# Antibody edits at the surface of a DUF967 domain protein

The starting design was an antibody Fv that sat against a largely helical surface of a DUF967 domain protein from Agaricineae.

Target sequence: MSAFPPIEVLAKEPQTLVFQSFTADSAWILGGILRQLSLEHPQPVAIRITHANGQVLFSTYTRPGTNPDSESWIARKTASVFRWGTSTLHLGQKLREKGHKGDRLSETMVIDDSKYACHGGGFPIKVQGVEGVVAVAVISGLAQTEDHAIVVEGIKKYLREVEKREI

Starting design: VH: QVQLQQSGAELMKPGASVKISCKATGYPFKNSITEWVKQRPGHGLEWIGEINHLKDKTHYNEKFKGKATFTADKSSNTAYMQLSSLTSEDSAVYYCARTDLTTVPGMGYWGQGTSVTVSS VL: DIKMTQSPSSMYASLGERVTITCKASQDVYKDLNWFQQKPGKSPKTLIYRASRLKDGVPSRFSGSGSGQDYSLTISSLEYEDMGIYYCLQYYTLPLTFGSGTKLEIK

Structure prediction before any mutation:
């Protein structure tokens, strides 16, 4: 069983993994990178990139054998990232650090758990000089630590290869 | 299917400049990178640099700064490399290769090569 | 710069033999490693990408493995057409760097 990343690492990731710009072309490239990384796993993986205005900029399932529950996970992870501005794994780890199970935000909040998630795989796309979350990338279908690792690795690869950042 | 067609062999005098073309056919890909590679006879492969067609940005191996210059014409899907101040050390086969991060990254497709011979 | 150390520099092998070629990076390249085959007088051909992904059209007798700094290319049963020089490439960070190559000759 993979250990959860330290909370301080999770807190810093959205602040360090910041894009210089993010367009529909950026989403196509990032989505393709995420797909390539996800295909290293035999399980089907859902991938979605959603703009703050609600436009779906990228969406795919990597293999046959998914079901509609994937859409619920995607929607809930997306909503959480837009609302709290951090990764969904970070949200779950904040609960665990306080001694909670870390499976539902209602463990500490008055909130509708059917609309939000704190399972890893959701990550904010932030752009230099732009306030707020511009888009959300979601990986869903593996263990939550693996979903998170894929989305972070994919963003790092995009930033290194396309933006030539040292990350 | 993507194919890369390079310009023909060049016989050059020392001190001259040469411009090698690399035309992509099949699909025009604004979201790709053209890599340039040098291979001297009996030697391995050496990365010269690249041009990112999405960002219109170039990056050069330090060894080739001042020697190689990259340009592109997106309307014709053609990338170019110019080699300046040619010497016998520049005699080699030069390849273009394509990196597409969404399909086959890391020089997934290669041109046929362009032989440049610099004679005294 | 990441140095790619490729072994062996050359080798002889018999038809049907299992062949393994290795490539060691001077630092972690996070599976951003490809394998190429170059036959005499031809341009390089991409065989494996992302350390282990077989490119479409490449025979299934080729496989790649590894992570971190250590990678290998395996030919499960050598055929005549496999003769040539094999190169690895890291594309994790600039400058992109190749291994020095492995010349594979068939008896």
């Amino acid at each position: 069983m993979s250990a959860f990343p330290p909370i301080e690492v999770l807190a810093k990731e959205p602040q360090t993994l910041v894009f210089q710009s993010f367009t529909a072309d950026s989403a196509w490239i990032l989505g393709g990178i995420l797909r390539q990384l996800s295909l290293e796993h035999p399980q089907p993986v859902a991938i979605r990139i959603t703009h703050a205005n609600g436009q779906v900029l990228f969406s795919t399932y990597t293999r046959p054998g998914t079901n509609p529950d994937s859409e619920s996970w995607i929607a809930r992870k997306t909503a959480s990232v837009f609302r709290w501005g951090t990764s969904t794994l970070h949200l779950g780890q904040k609960l665990r650090e306080k001694g909670h199970k870390g499976d539902r935000l209602s463990e500490t909040m008055v909130i509708d758990d059917s609309k939000y998630a704190c399972h890893g795989g959701g990550f904010p796309i932030k752009v230099q000089g732009v306030e707020g979350v511009v888009a959300v990338a979601v990986i869903s279908g593996l263990a939550q630590t693996e979903d998170h690792a894929i989305v972070v690795e994919g963003i790092k690869k995009y930033l290194r290869e396309v933006e030539k950042r040292e990350i | 299917q993507v194919q890369l067609q390079q310009s023909g062999a060049e016989l050059m005098k020392p001190g001259a400049s040469v411009k090698i073309s690399c035309k992509a056919t099949g699909y025009p890909f604004k979201n790709s990178i053209t890599e340039w590679v040098k291979q001297r006879p009996g030697h391995g492969l050496e990365w010269i640099g690249e041009i990112n067609h999405l960002k219109d940005k170039t990056h050069y191996n330090e060894k080739f700064k001042g020697k190689a210059t990259f340009t592109a014409d997106k309307s014709s899907n053609t990338a170019y490399m110019q080699l300046s101040s040619l010497t016998s050390e520049d005699s080699a086969v030069y390849y273009c290769a394509r990196t597409d991060l969404t399909t086959v990254p890391g020089m997934g497709y290669w041109g046929q090569g362009t032989s440049v011979t610099v004679s005294s | 710069d990441i140095k790619m150390t490729q072994s062996p520099s050359s080798m002889y092998a018999s038809l049907g033999e299992r062949v393994t070629i290795t490539c060691k990076a001077s630092q972690d390249v996070y599976k951003d490693l490809n394998w190429f085959q170059q036959k005499p007088g031809k341009s390089p051909k991409t065989l494996i990408y992302r350390a282990s992904r077989l490119k479409d059209g490449v025979p299934s007798r080729f496989s790649g493995s590894g992570s971190g700094q250590d990678y290998s290319l395996t030919i499960s049963s050598l055929e005549y057409e496999d003769m040539g020089i094999y190169y690895c490439l890291q594309y994790y960070t600039l400058p992109l760097t190749f291994g020095s190559g492995t010349k594979l000759e068939i008896k």

Antibody residues carry HC (heavy chain) or LC (light chain), target residues have no prefix, and numbering is sequential along each chain. All structures were predicted, and binding changes were computed from them rather than measured.

HC L101 lay against I29, I33 and E161, with HC N31, HC L54 and HC T102 also meeting I29. Salt bridges joined HC K30 to D25, HC E50 to K164, LC D32 to K157, and LC R50 to E40 and E153.

## 1. LC positions 50 and 92

The first design changed LC R to S at position 50 and Y to R at position 92. The arginine had bridged E40 and E153, and the tyrosine had rested on R160. Predicted affinity was far lower than at the start. No reliable pose emerged; losing the salt bridges was a plausible cause, though the edits were not separated.

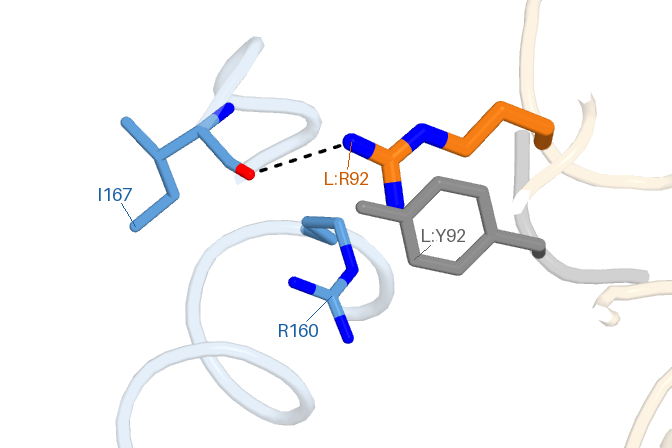
LC Y to R at position 92 near R160 and I167, with the old side chain gray, the new one orange and target residues blue. Only one of the repeated predictions is pictured each time, with dashes for its possible hydrogen bonds; the text counts only contacts that most of the models share.

## 2. LC positions 32 and 91

The LC edits were D to P at position 32, which had paired with K157, and Y to A at position 91, which had grazed E161. The modelled interaction became much weaker. The antibody's placement was uncertain, but proline could not have kept the salt bridge and might have distorted the loop.

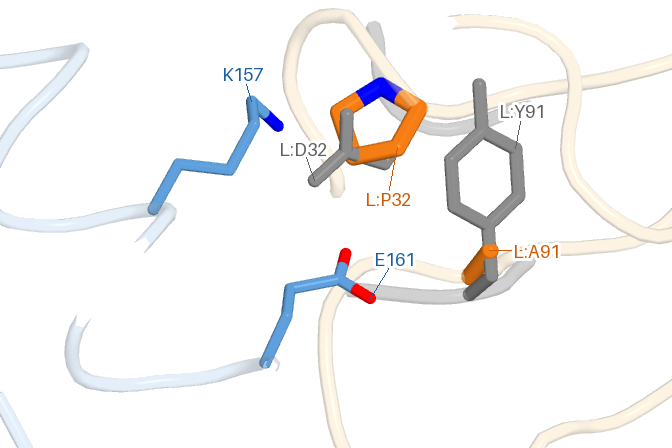
LC D to P at position 32 and Y to A at position 91, overlaid on the earlier pose beside K157 and E161.

## 3. LC position 91

A single edit, LC Y to V at position 91, replaced the ring that brushed E161. Predicted affinity fell sharply, and no dependable pose remained. So slight a contact did not explain the loss; the ring may have supported neighbouring loops.

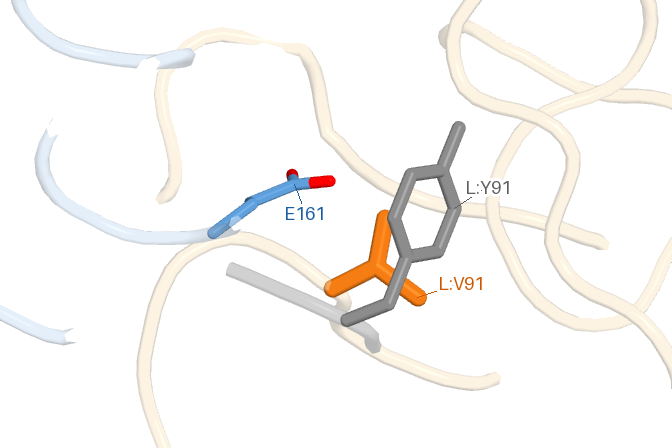
LC Y to V at position 91 beside E161.

## 4. LC positions 32 and 50

This design combined LC D to E at position 32, the partner of K157, with R to I at position 50, the partner of E40 and E153. The modelled interaction weakened greatly. New contacts were unresolved, but isoleucine offered the acids no charge, and the longer glutamate may have fitted poorly.

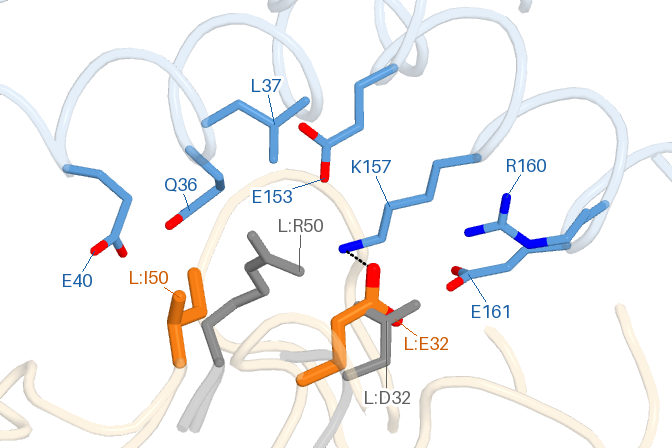
LC D to E at position 32 and R to I at position 50, with E40, E153, K157 and E161.

## 5. HC positions 52 and 101

HC N to D at position 52 altered a marginal contact with E161 and V162, while L to P at position 101 replaced the leucine against I29, I33 and E161. Predicted affinity was much lower. With no trustworthy pose, lost hydrophobic packing and repulsion from E161 both remained possible reasons.

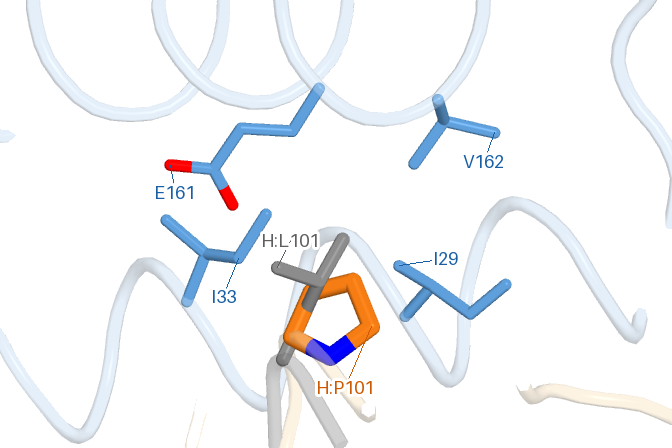
HC L to P at position 101 among I29, I33, E161 and V162.

## 6. HC position 57 and LC position 32

The edits were HC K to R at position 57, which had lacked a steady target contact, and LC D to R at position 32, opposite K157. A far weaker modelled interaction followed. The pose was uncertain, but turning a salt bridge into a meeting of positive charges was the likelier cause.

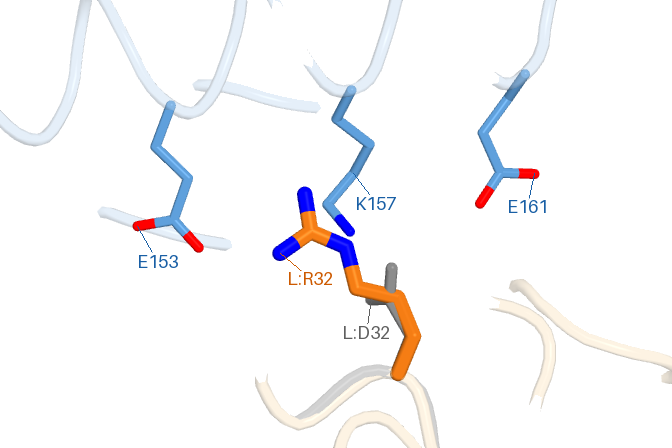
LC D to R at position 32, overlaid on the earlier pose near E153, K157 and E161.

## 7. HC position 31 and LC position 92

HC N to D at position 31 accompanied LC Y to F at position 92; the old residues had touched I29 and R160, respectively. Predicted affinity was lower. Contacts could not be assigned, though an acid near D25 or the missing hydroxyl might have been responsible.

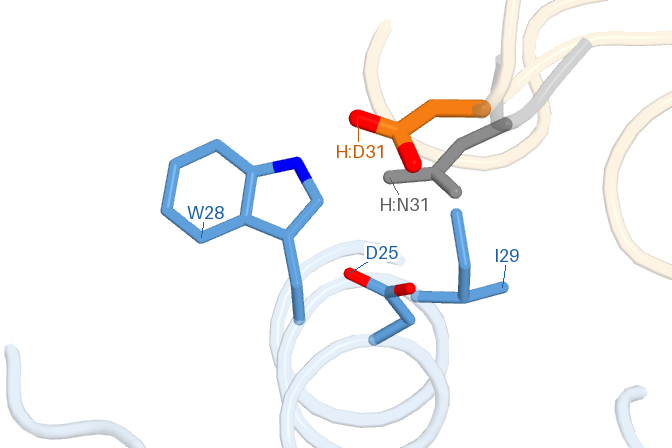
HC N to D at position 31 near D25, W28 and I29.

## 8. HC position 31

HC N to L at position 31 changed the same neighbour of I29 on its own. The modelled interaction was essentially unchanged, and the starting design remained the current lead. Leucine met D25 and W28 instead, and the LC R53 hydrogen bond moved to the backbone of Q36, apparently an even trade.

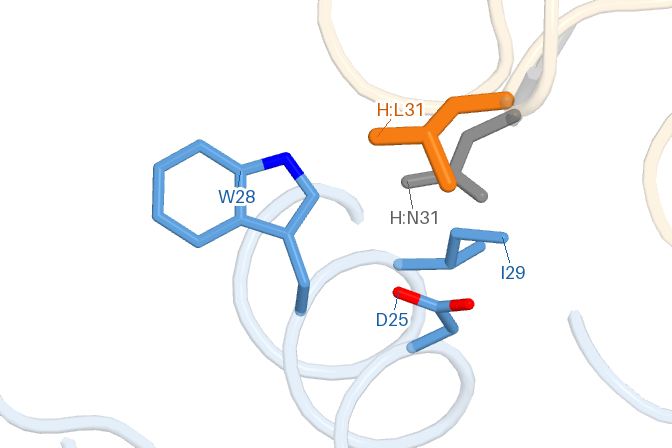
HC N to L at position 31 near D25, W28 and I29.

## 9. HC position 59 and LC position 50

HC H to D at position 59 replaced a residue lying against K164, and LC R to I at position 50 replaced the partner of E40 and E153. Predicted affinity dropped steeply, leaving no reliable pose. Every design lacking LC R50 had fared similarly, suggesting that its charge mattered, although it was never edited alone.

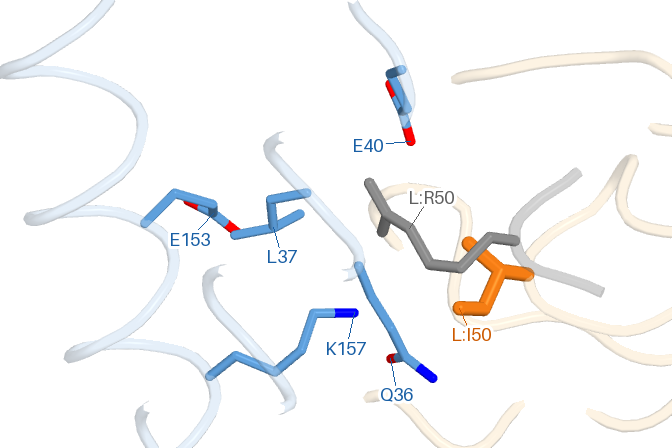
LC R to I at position 50 among Q36, L37, E40, E153 and K157.

## 10. HC position 52

HC N to I at position 52 replaced the asparagine that skimmed E161 and V162. The modelled interaction got stronger, and this design became the current lead. Isoleucine settled against K164, probably giving the hydrocarbon part of that lysine a nonpolar partner.

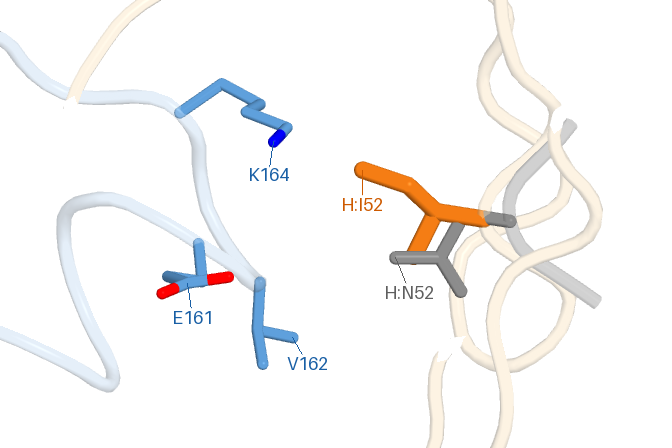
HC N to I at position 52 beside E161, V162 and K164.

## 11. LC positions 92 and 96

The current lead received LC Y to R at position 92 and L to Y at position 96. LC Y92 had contacted R160 through packing and a backbone hydrogen bond; LC L96 had made no lasting target contact. Predicted affinity was higher, and both edits were kept.

LC R92 formed a salt bridge with E153 despite the nearby positive R160, and LC Y96 hydrogen-bonded to E161. Either could have supplied the gain. The same arginine had appeared in design 1, pointing further to the removal of LC R50 as the problem there.

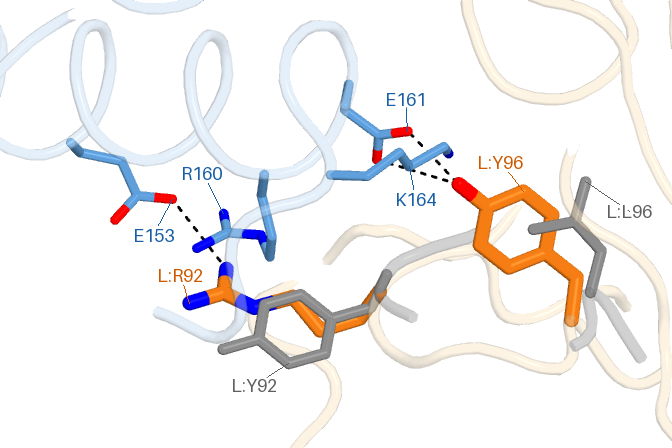
LC Y to R at position 92 and L to Y at position 96, with E153, R160, E161 and K164.

## 12. HC positions 33 and 101

HC I to K at position 33 changed a faint contact with E161, and L to F at position 101 enlarged the residue against I29, I33 and E161. The modelled interaction strengthened, making this the current lead.

HC F101 met I29, E161 and V162, while HC K33 lay near the like-charged K164. HC K30 gained packing with D25, but HC K55 lost V162, HC T102 lost I29, and LC Y96 lost its bond to E161. The ring may have filled the surface better, but these mixed changes did not clearly explain the gain.

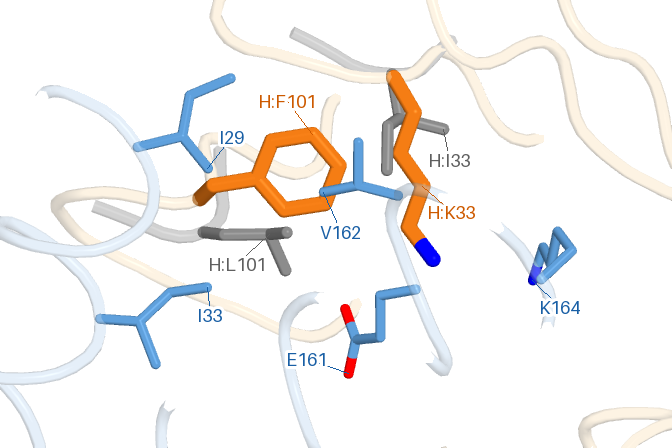
HC L to F at position 101 and I to K at position 33, with I29, I33, E161, V162 and K164.

## 13. HC position 102 and LC position 92

HC T to Y at position 102 came with LC R to K at position 92. The threonine had touched G32 and made a backbone hydrogen bond to Q36; the arginine had paired with E153 and leaned on R160. Predicted affinity was far below that of the current lead.

HC Y102 kept the Q36 bond, hydrogen-bonded to the backbone of W28 and G32, and reached F58, while HC F101 gained I33. LC K92, however, lost the salt bridge and stayed near R160. That loss, or strain from the bulky tyrosine, may have outweighed the added contacts.

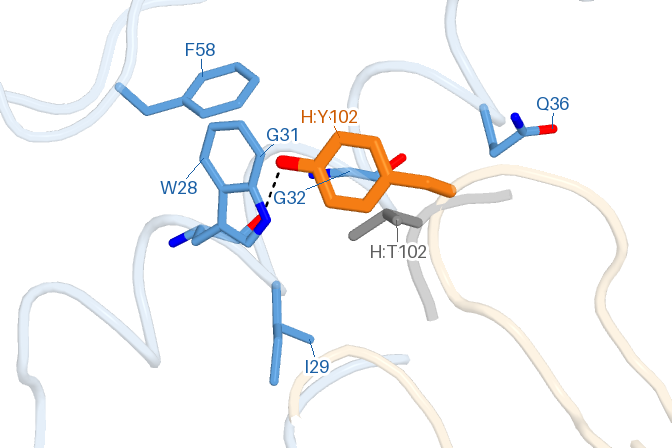
HC T to Y at position 102 near W28, G32, Q36 and F58.

## 14. HC position 52

HC I to A at position 52 shortened a side chain now resting on V162 and K164. The modelled interaction held about steady, and isoleucine was retained. Alanine scarcely reached the target and LC Y96 lost a hydrogen bond to K164, but HC L54 gained contact with V162, perhaps compensating. Bulk therefore seemed dispensable, and design 10 may have benefited partly from removing a polar asparagine.

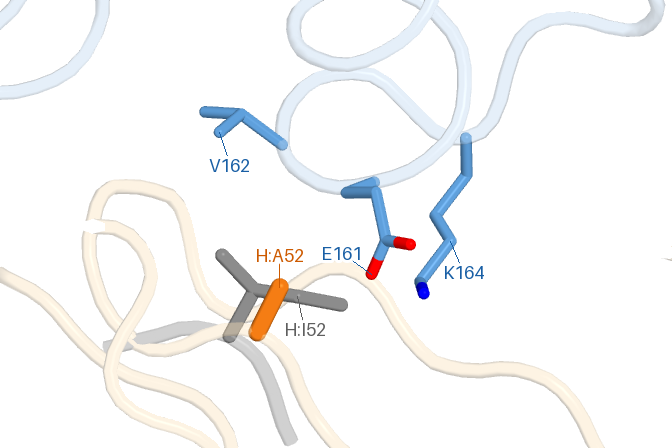
HC I to A at position 52 beside E161, V162 and K164.

## Final design and target preferences

Design 12 was the best overall, with a confidently modelled interface and far higher predicted affinity than the start. It carried HC K33, HC I52, HC F101, LC R92 and LC Y96.

Final design: VH: QVQLQQSGAELMKPGASVKISCKATGYPFKNSKTEWVKQRPGHGLEWIGEIIHLKDKTHYNEKFKGKATFTADKSSNTAYMQLSSLTSEDSAVYYCARTDFTTVPGMGYWGQGTSVTVSS VL: DIKMTQSPSSMYASLGERVTITCKASQDVYKDLNWFQQKPGKSPKTLIYRASRLKDGVPSRFSGSGSGQDYSLTISSLEYEDMGIYYCLQYRTLPYTFGSGTKLEIK

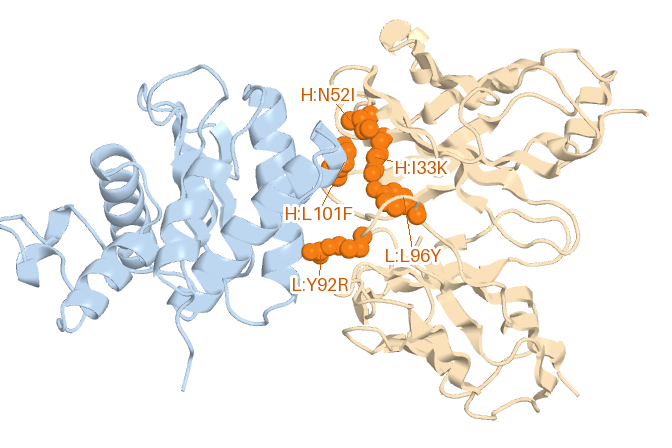
The final complex, with the target pale blue, the antibody pale orange and side chains differing from the start as orange spheres.

The predictions favored a hydrophobic residue at HC 101 against I29 and V162, surrounded by complementary charges: basic LC R50, LC R92 and HC K30 facing E40, E153 and D25, and acidic LC D32 and HC E50 facing K157 and K164. They also favored a nonpolar residue at HC 52 and tyrosine at LC 91. LC R92 with LC Y96, and HC K33 with HC F101, were supported only as pairs, while HC 31 tolerated leucine.

The predictions disfavored shrinking LC Y91 and, on evidence from paired edits, replacing LC D32 or LC R50, putting proline at HC 101, or adding acids at HC 31, 52 or 59. They also disfavored HC Y102 combined with LC K92, despite its extra contacts.